Researcher: The target is a MerR family transcriptional regulator from Actinomycetes.

Target sequence: MASNARGVFAISVAAEMASMEIQNLRVYERRGLIQPDRTAGGTRLYSPDDVDRLRRIGDLLEEGLNLVGIRHVLALEEEVAHLRRKLGR

Starting antibody Fv: VH: QVQLVQSGAEVKKPGASVKVSCKASGYFFLAYYIHWVRQAPGQGLEWMGYIYGANGPAKYAQNFQDRVTMTRDTSISTAYMELSRLRSDDTAVYYCARPDEESEILWILAYWGQGTTVTVSS VL: DIVMSQSPSSLSASVGDRVTITCKSSQSLLDGFDGKNALAWYQQKPGKSPKLLIYWASTRASGVPDRFSGSGSGTDFTLTISSLQPEDFATYYCQQVFNGPTFGQGTKLEIK

In silico complex, binder last:
Amino acid sequence: MASNARGVFAISVAAEMASMEIQNLRVYERRGLIQPDRTAGGTRLYSPDDVDRLRRIGDLLEEGLNLVGIRHVLALEEEVAHLRRKLGR
Amino acid sequence: QVQLVQSGAEVKKPGASVKVSCKASGYFFLAYYIHWVRQAPGQGLEWMGYIYGANGPAKYAQNFQDRVTMTRDTSISTAYMELSRLRSDDTAVYYCARPDEESEILWILAYWGQGTTVTVSS
Amino acid sequence: DIVMSQSPSSLSASVGDRVTITCKSSQSLLDGFDGKNALAWYQQKPGKSPKLLIYWASTRASGVPDRFSGSGSGTDFTLTISSLQPEDFATYYCQQVFNGPTFGQGTKLEIK
Repeated sequence: MASNARGVFAISVAAEMASMEIQNLRVYERRGLIQPDRTAGGTRLYSPDDVDRLRRIGDLLEEGLNLVGIRHVLALEEEVAHLRRKLGR
Repeated sequence: QVQLVQSGAEVKKPGASVKVSCKASGYFFLAYYIHWVRQAPGQGLEWMGYIYGANGPAKYAQNFQDRVTMTRDTSISTAYMELSRLRSDDTAVYYCARPDEESEILWILAYWGQGTTVTVSS
Repeated sequence: DIVMSQSPSSLSASVGDRVTITCKSSQSLLDGFDGKNALAWYQQKPGKSPKLLIYWASTRASGVPDRFSGSGSGTDFTLTISSLQPEDFATYYCQQVFNGPTFGQGTKLEIK
């Protein structure tokens, strides 16, 4: 089937899976926290990885971070994951 | 103070490639997108794409999708834009730019590099 | 694709004049979730990089003089300079930021 990075979920499904309101997903996209795929017709499709990222955003909000702080944490987490792959860990 | 400093002017032949650099300072490079915008002589602004400072995918404007590659080197806080199969109508000033923090919109570009002139001539 | 159209393409004005520049989008830029219009205005002087003036259609960027104001909603937007200064002679661009950014073709403001 599609990879975990391929968009497969409509916005309403992704929002339900992440226990979020649809409007929040649009805010996170506008602010660059998430980048869903688009169909040829421009419809947003969210991947399993996107849903995991949305859940992570939700967890960080519950810890009291604002969206700027969340962007910094997510960026550092991505860089750590990248460096670990380069080191075989 | 956010600063974006671009590489120097380039003169290229049709069919060649050009790679422009954009060195960032004064902010947390990983957490911000770098956009590329070009401007042909006497013409308006044309958005080409962006890349995220951290290890995320680049997004390209449709009309550049098959010729542009955007990369970055986090160790030196530098973004790159490479345009291949150059044509004479690719002659332009190429800018890198970073989003405005206060607007919290990734498309609104508050900080701009000084521009890199690329001339494509036979 | 959202098409952005500016008018006029150019205009001549004198120092002290009130100037208006319009920008129209092919579809609404109003975000129904936060009530904000996804439109920005930039100023560009010859040989210089663009400078952000206005975002969210009407919010001035930091350091932008009070004589610059933005208005409008949906598909029709206006940039106004209330009393033109010598340093305001430049080209002005609108930009939609609703989805992937698109610039208007520009309006060149010249001294009369």

Modeller: All structures and outcomes here are computed predictions, with no experimental test behind them.

Researcher: Numbering sequentially along each chain, the first round changes light-chain asparagine 99 to aspartate. The asparagine only grazes target Arg38. What happens?

Modeller: Predicted affinity rises, and this becomes the parent. The aspartate forms salt bridges with target Arg38 and Arg44, so a negative charge probably suits this basic patch.

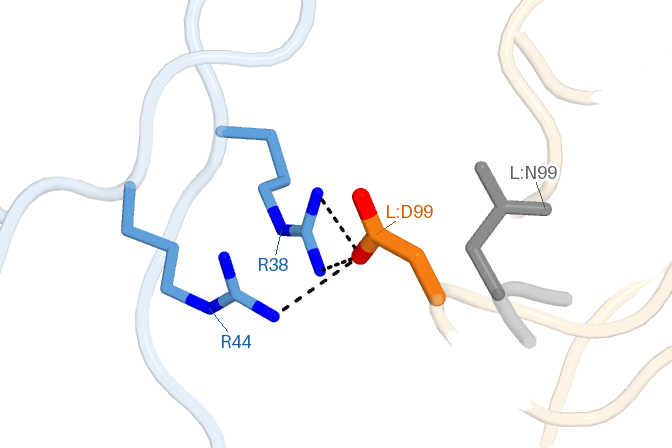
Light-chain asparagine 99 (gray) to aspartate (orange), with target Arg38 and Arg44 in blue. Only one of the repeated predictions is pictured each time, with dashes for its possible hydrogen bonds; the text counts only contacts that most of the models share.

Researcher: And heavy-chain lysine 59 to valine? The lysine lies against target Gln35, hydrogen-bonds to its backbone and pairs with target Asp37.

Modeller: That is a predicted loss, so lysine stays. Valine makes no lasting contact, presumably lacking both the reach and the charge.

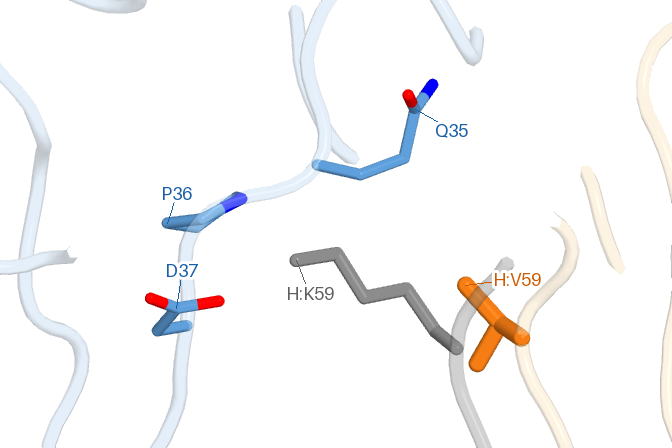
Heavy-chain lysine 59 to valine, with target Gln35, Pro36 and Asp37.

Researcher: Next come heavy-chain asparagine 55 to aspartate and light-chain aspartate 31 to serine. The old residues respectively touch target Glu78 and form a salt bridge with target Arg30.

Modeller: The pair is predicted to be deleterious and is dropped. Heavy-chain Asp55 touches target Glu78 and His82 and pairs with Arg85, but the serine hardly reaches target Arg30. The lost salt bridge may outweigh the new one, though neither replacement is tested alone.

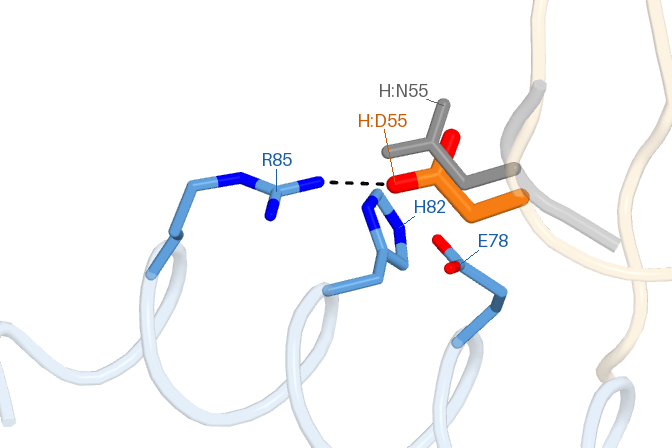
Heavy-chain asparagine 55 to aspartate, with target Glu78, His82 and Arg85.

Researcher: What about light-chain aspartate 34 to glutamate? The aspartate has a salt bridge to target Arg31.

Modeller: It is predicted to be neutral, and the parent stands. Glutamate keeps the bridge, suggesting that either length fits.

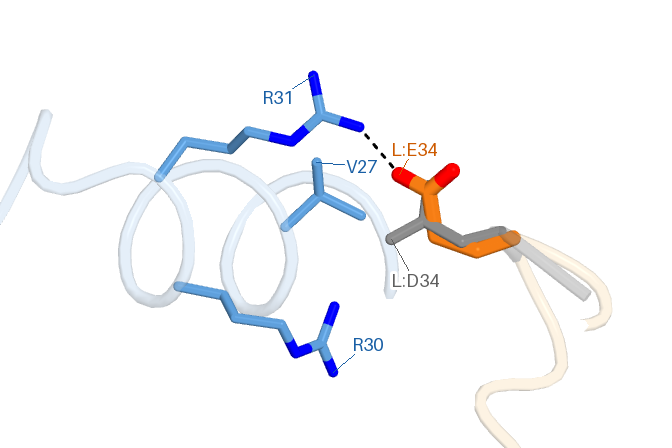
Light-chain aspartate 34 to glutamate, with target Val27, Arg30 and Arg31.

Researcher: Now take that same light-chain aspartate 34 to isoleucine, with heavy-chain proline 57 to asparagine and light-chain phenylalanine 98 to asparagine. The proline brushes target Gln35, and the phenylalanine target Arg30.

Modeller: Predicted affinity is about level, so none is kept. Isoleucine trades the salt bridge for contact with target Val27, light-chain Asn98 hydrogen-bonds to target Arg30, and heavy-chain Asn57 has no stable partner. The bridge may be dispensable, or the effects may cancel.

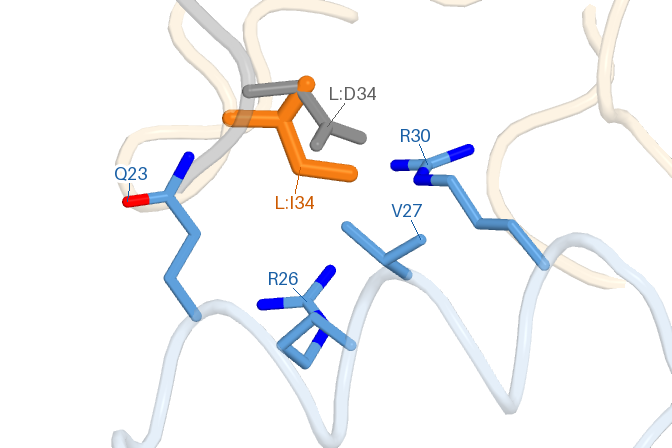
Light-chain aspartate 34 to isoleucine, with the old binder overlaid on the new pose beside target Gln23, Arg26, Val27 and Arg30.

Researcher: How does heavy-chain leucine 106 to proline fare? The leucine rests on target Arg30 and Gly32, and its backbone hydrogen-bonds to that arginine's backbone.

Modeller: Predicted affinity falls sharply, and the parent is unchanged. Proline touches target Arg31 and Gly32, but the backbone bond disappears. Its lack of an amide hydrogen is the likely cause.

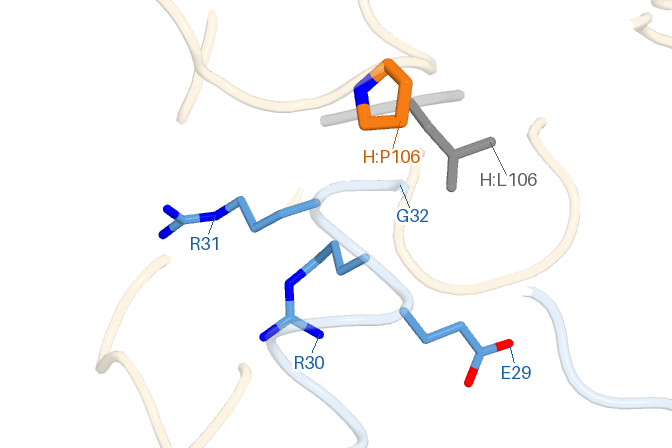
Heavy-chain leucine 106 to proline, with target Glu29 through Gly32.

Researcher: Then consider heavy-chain leucine 106 to isoleucine with heavy-chain alanine 31 to proline. The alanine touches target His72 and bonds through its backbone to target Arg71.

Modeller: Together they give a predicted gain and enter the parent. Proline preserves alanine's contacts. Isoleucine keeps the backbone bond while its packing shifts from target Arg30 to Arg31, and the backbone of light-chain Phe98 gains a bond to target Arg30. Stiffer loops may help, but the credit cannot be divided.

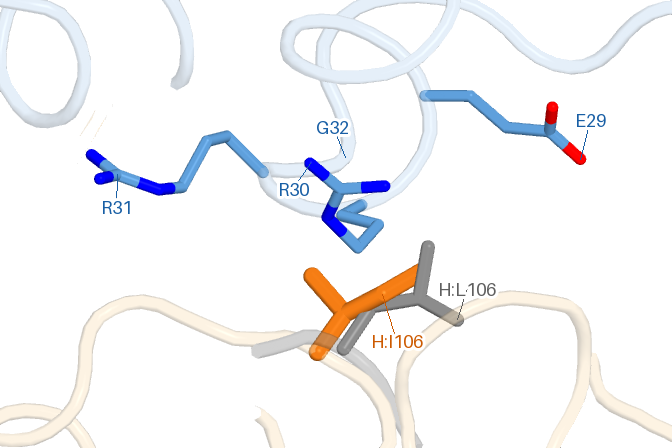
Heavy-chain leucine 106 to isoleucine, with target Glu29 through Gly32.

Researcher: What follows from light-chain aspartate 99 to tryptophan? The aspartate still pairs with target Arg38 and Arg44.

Modeller: A predicted loss, so aspartate remains. Tryptophan lies against target Ile11, Arg26 and Arg44, but that packing apparently cannot make up for the salt bridges.

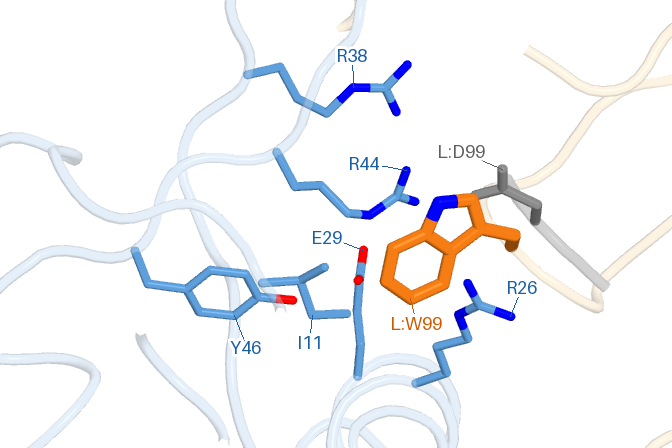
Light-chain aspartate 99 to tryptophan, with target Ile11, Arg26, Arg38 and Arg44.

Researcher: This round combines heavy-chain glutamate 104 to aspartate, heavy-chain isoleucine 106 to proline and light-chain alanine 38 to leucine. The glutamate pairs with target Arg31 and touches Val68, the isoleucine holds the backbone bond, and the alanine has no regular partner.

Modeller: The predicted loss is large, and all are discarded. Aspartate keeps target Val68 but loses the salt bridge, while leucine just skims target Arg30. Proline again removes the backbone bond, making it the main suspect given its earlier result alone.

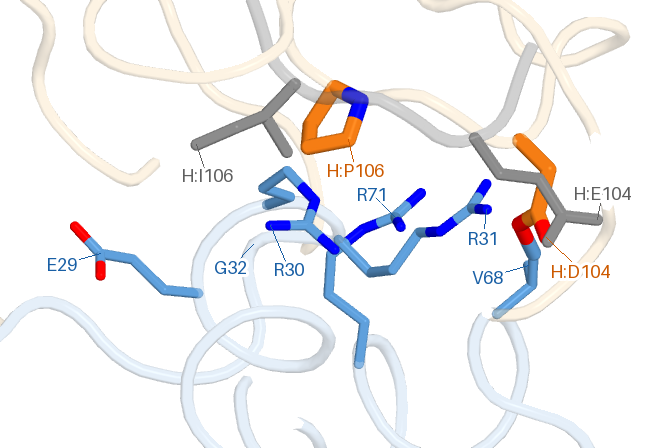
Heavy-chain isoleucine 106 to proline and glutamate 104 to aspartate, with target Arg30, Arg31, Gly32 and Val68.

Researcher: Suppose heavy-chain glutamate 104 to aspartate comes instead with heavy-chain tyrosine 50 to aspartate and lysine 59 to isoleucine. Tyrosine and lysine both touch target Gln35, and lysine pairs with target Asp37.

Modeller: Predicted affinity falls, so the parent holds. Heavy-chain Asp50 and Ile59 still contact target Gln35, and heavy-chain Asp104 bonds through its backbone to target Arg31. However, heavy-chain salt bridges to target Arg31, Asp37 and Arg71 vanish, which plausibly explains the result.

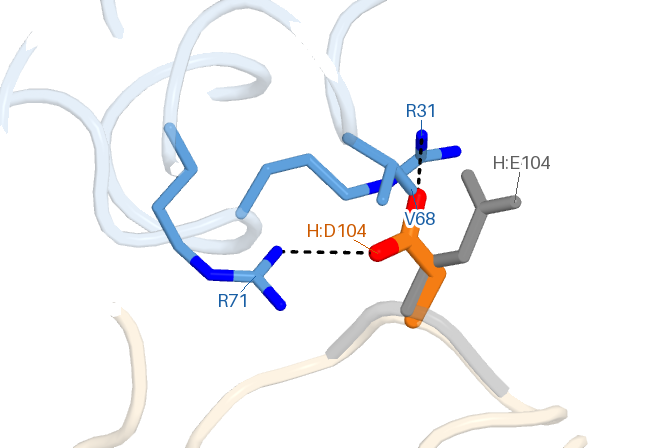
Heavy-chain glutamate 104 to aspartate, with target Arg31, Val68 and Arg71.

Researcher: What of heavy-chain proline 57 to glycine, heavy-chain tryptophan 107 to threonine and light-chain aspartate 31 to glutamate? On the target, the proline grazes Gln35, the tryptophan covers Glu29 and Arg30, and the aspartate pairs with Arg30.

Modeller: The set is predicted to be beneficial and is carried forward. Glutamate touches target Val27 and bridges both Arg30 and Arg31, while light-chain Asp99 adds a bridge to target Arg26. Glycine stays marginal and threonine makes no consistent contact. The longer acid is a plausible contributor, though its effect is not isolated.

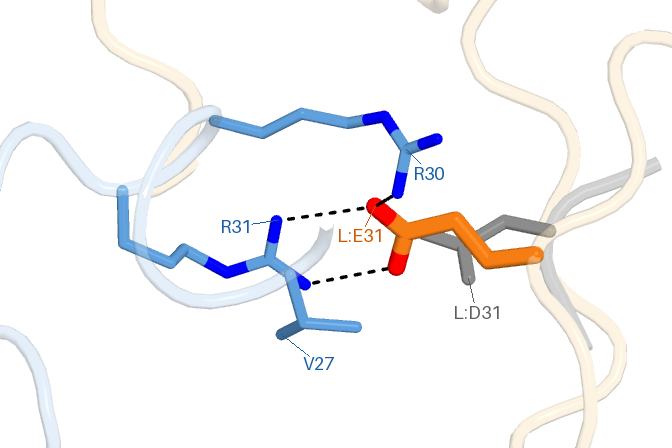
Light-chain aspartate 31 to glutamate, with target Val27, Arg30 and Arg31.

Researcher: Next are heavy-chain tyrosine 33 to valine, heavy-chain glutamate 104 to aspartate and light-chain aspartate 99 to glutamate. The tyrosine packs against and hydrogen-bonds to target Gly32 and Gln35. The glutamate pairs with target Arg31, and the aspartate with target Arg26, Arg38 and Arg44.

Modeller: This is predicted to be strongly deleterious, and the parent stays. Valine loses the tyrosine's contacts, light-chain Glu99 misses target Arg26, and heavy-chain Lys59 parts from target Asp37. Heavy-chain Asp104 bridges target Arg31 and Arg71, so the missing tyrosine seems a likelier cause, although the replacements cannot be separated.

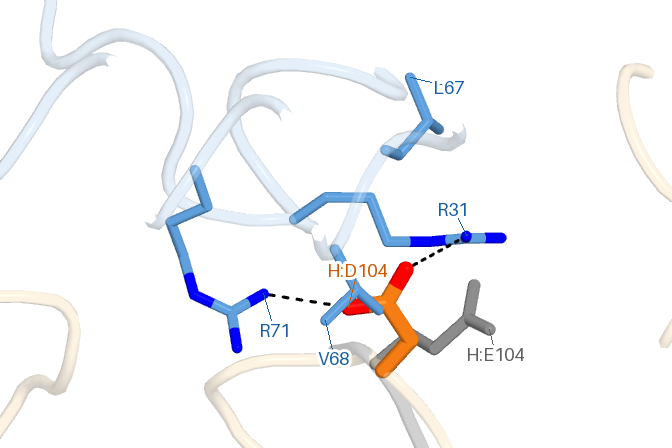
Heavy-chain glutamate 104 to aspartate, with target Arg31, Leu67, Val68 and Arg71.

Researcher: And heavy-chain tyrosine 50 to arginine, with light-chain phenylalanine 33 to arginine and phenylalanine 98 to leucine? The first two residues brush target Gln35 and Gln23, respectively. The third rests on target Arg30 and makes a backbone bond to it.

Modeller: Predicted affinity hardly moves, and none is adopted. Heavy-chain Arg50 hydrogen-bonds to target Gln35, while heavy-chain Tyr33 loses its bond there. Light-chain Arg33 finds no partner, and leucine preserves the old contacts. These exchanges may roughly balance.

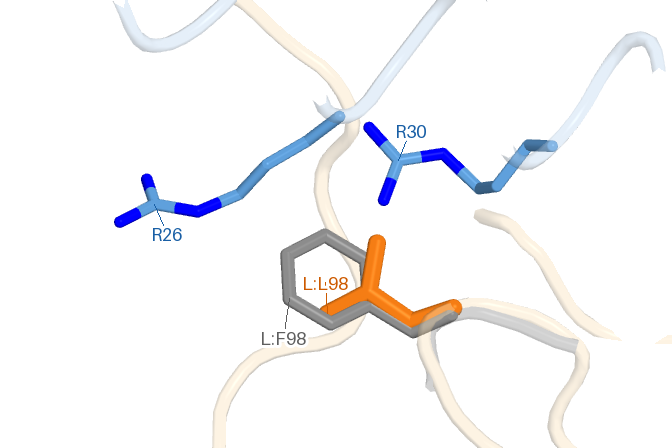
Light-chain phenylalanine 98 to leucine, with target Arg26 and Arg30.

Researcher: How about heavy-chain proline 31 to serine and tyrosine 32 to asparagine? Both touch target His72, and the proline's backbone bonds to target Arg71.

Modeller: They bring a predicted loss and are set aside. Serine keeps proline's contacts and adds a hydrogen bond to target His72, but asparagine only grazes target Arg71. Reduced aromatic packing or loop rigidity could be responsible.

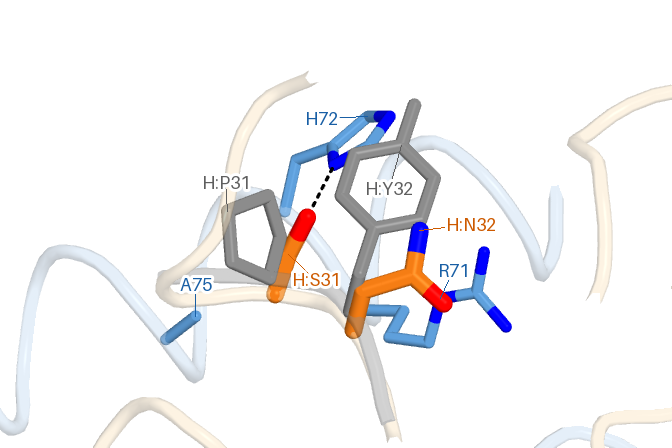
Heavy-chain proline 31 to serine and tyrosine 32 to asparagine, with target Arg71, His72 and Ala75.

Researcher: And light-chain phenylalanine 33 to tyrosine, where the ring scarcely meets target Gln23?

Modeller: That is predicted to be neutral, so phenylalanine stays. Tyrosine settles against target Asn24, Val27 and Leu67, and the contacts do not explain why this brings no benefit.

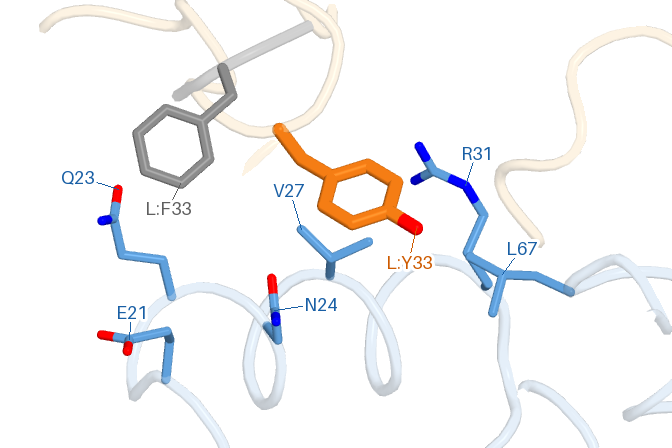
Light-chain phenylalanine 33 to tyrosine, with target Gln23, Asn24, Val27 and Leu67.

Researcher: Which design is best overall?

Modeller: The current parent, a large predicted gain over the start, with a confidently modelled interface. It carries heavy-chain Pro31, Gly57, Ile106 and Thr107, plus light-chain Glu31 and Asp99.

Final sequence: VH: QVQLVQSGAEVKKPGASVKVSCKASGYFFLPYYIHWVRQAPGQGLEWMGYIYGANGGAKYAQNFQDRVTMTRDTSISTAYMELSRLRSDDTAVYYCARPDEESEIITILAYWGQGTTVTVSS VL: DIVMSQSPSSLSASVGDRVTITCKSSQSLLEGFDGKNALAWYQQKPGKSPKLLIYWASTRASGVPDRFSGSGSGTDFTLTISSLQPEDFATYYCQQVFDGPTFGQGTKLEIK

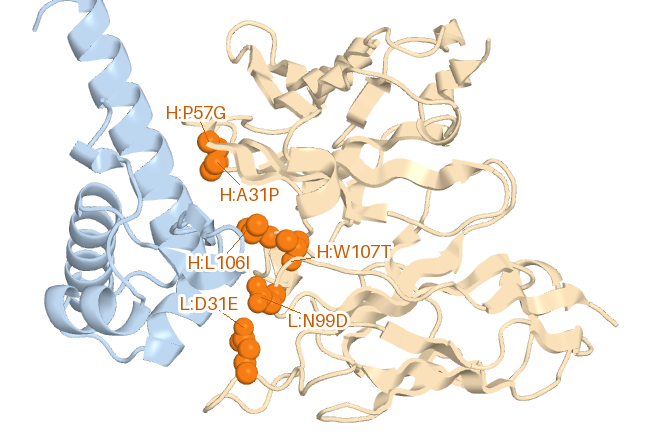
The final complex, with the target pale blue, the binder pale orange and the changed side chains as orange spheres.

Researcher: So what does this target want from a binder?

Modeller: The predictions favor acids facing its arginines: light-chain Asp99 at target Arg26, Arg38 and Arg44, light-chain Glu31 at target Arg30 and Arg31, and heavy-chain Glu101 and Glu104 at target Arg71 and Arg31, respectively. They also favor a long, positive side chain at heavy-chain 59 for target Asp37, and an aliphatic residue at heavy-chain 106 whose backbone can bond to target Arg30. Heavy-chain Pro31, Tyr32 and Tyr33 look worth keeping, though that evidence comes from combined replacements.

They disfavor proline at heavy-chain 106 and trading charge for hydrophobic side chains at heavy-chain 59 or light-chain 99. Light-chain 33, 34 and 98 appear more tolerant, and extra contacts alone need not raise predicted affinity.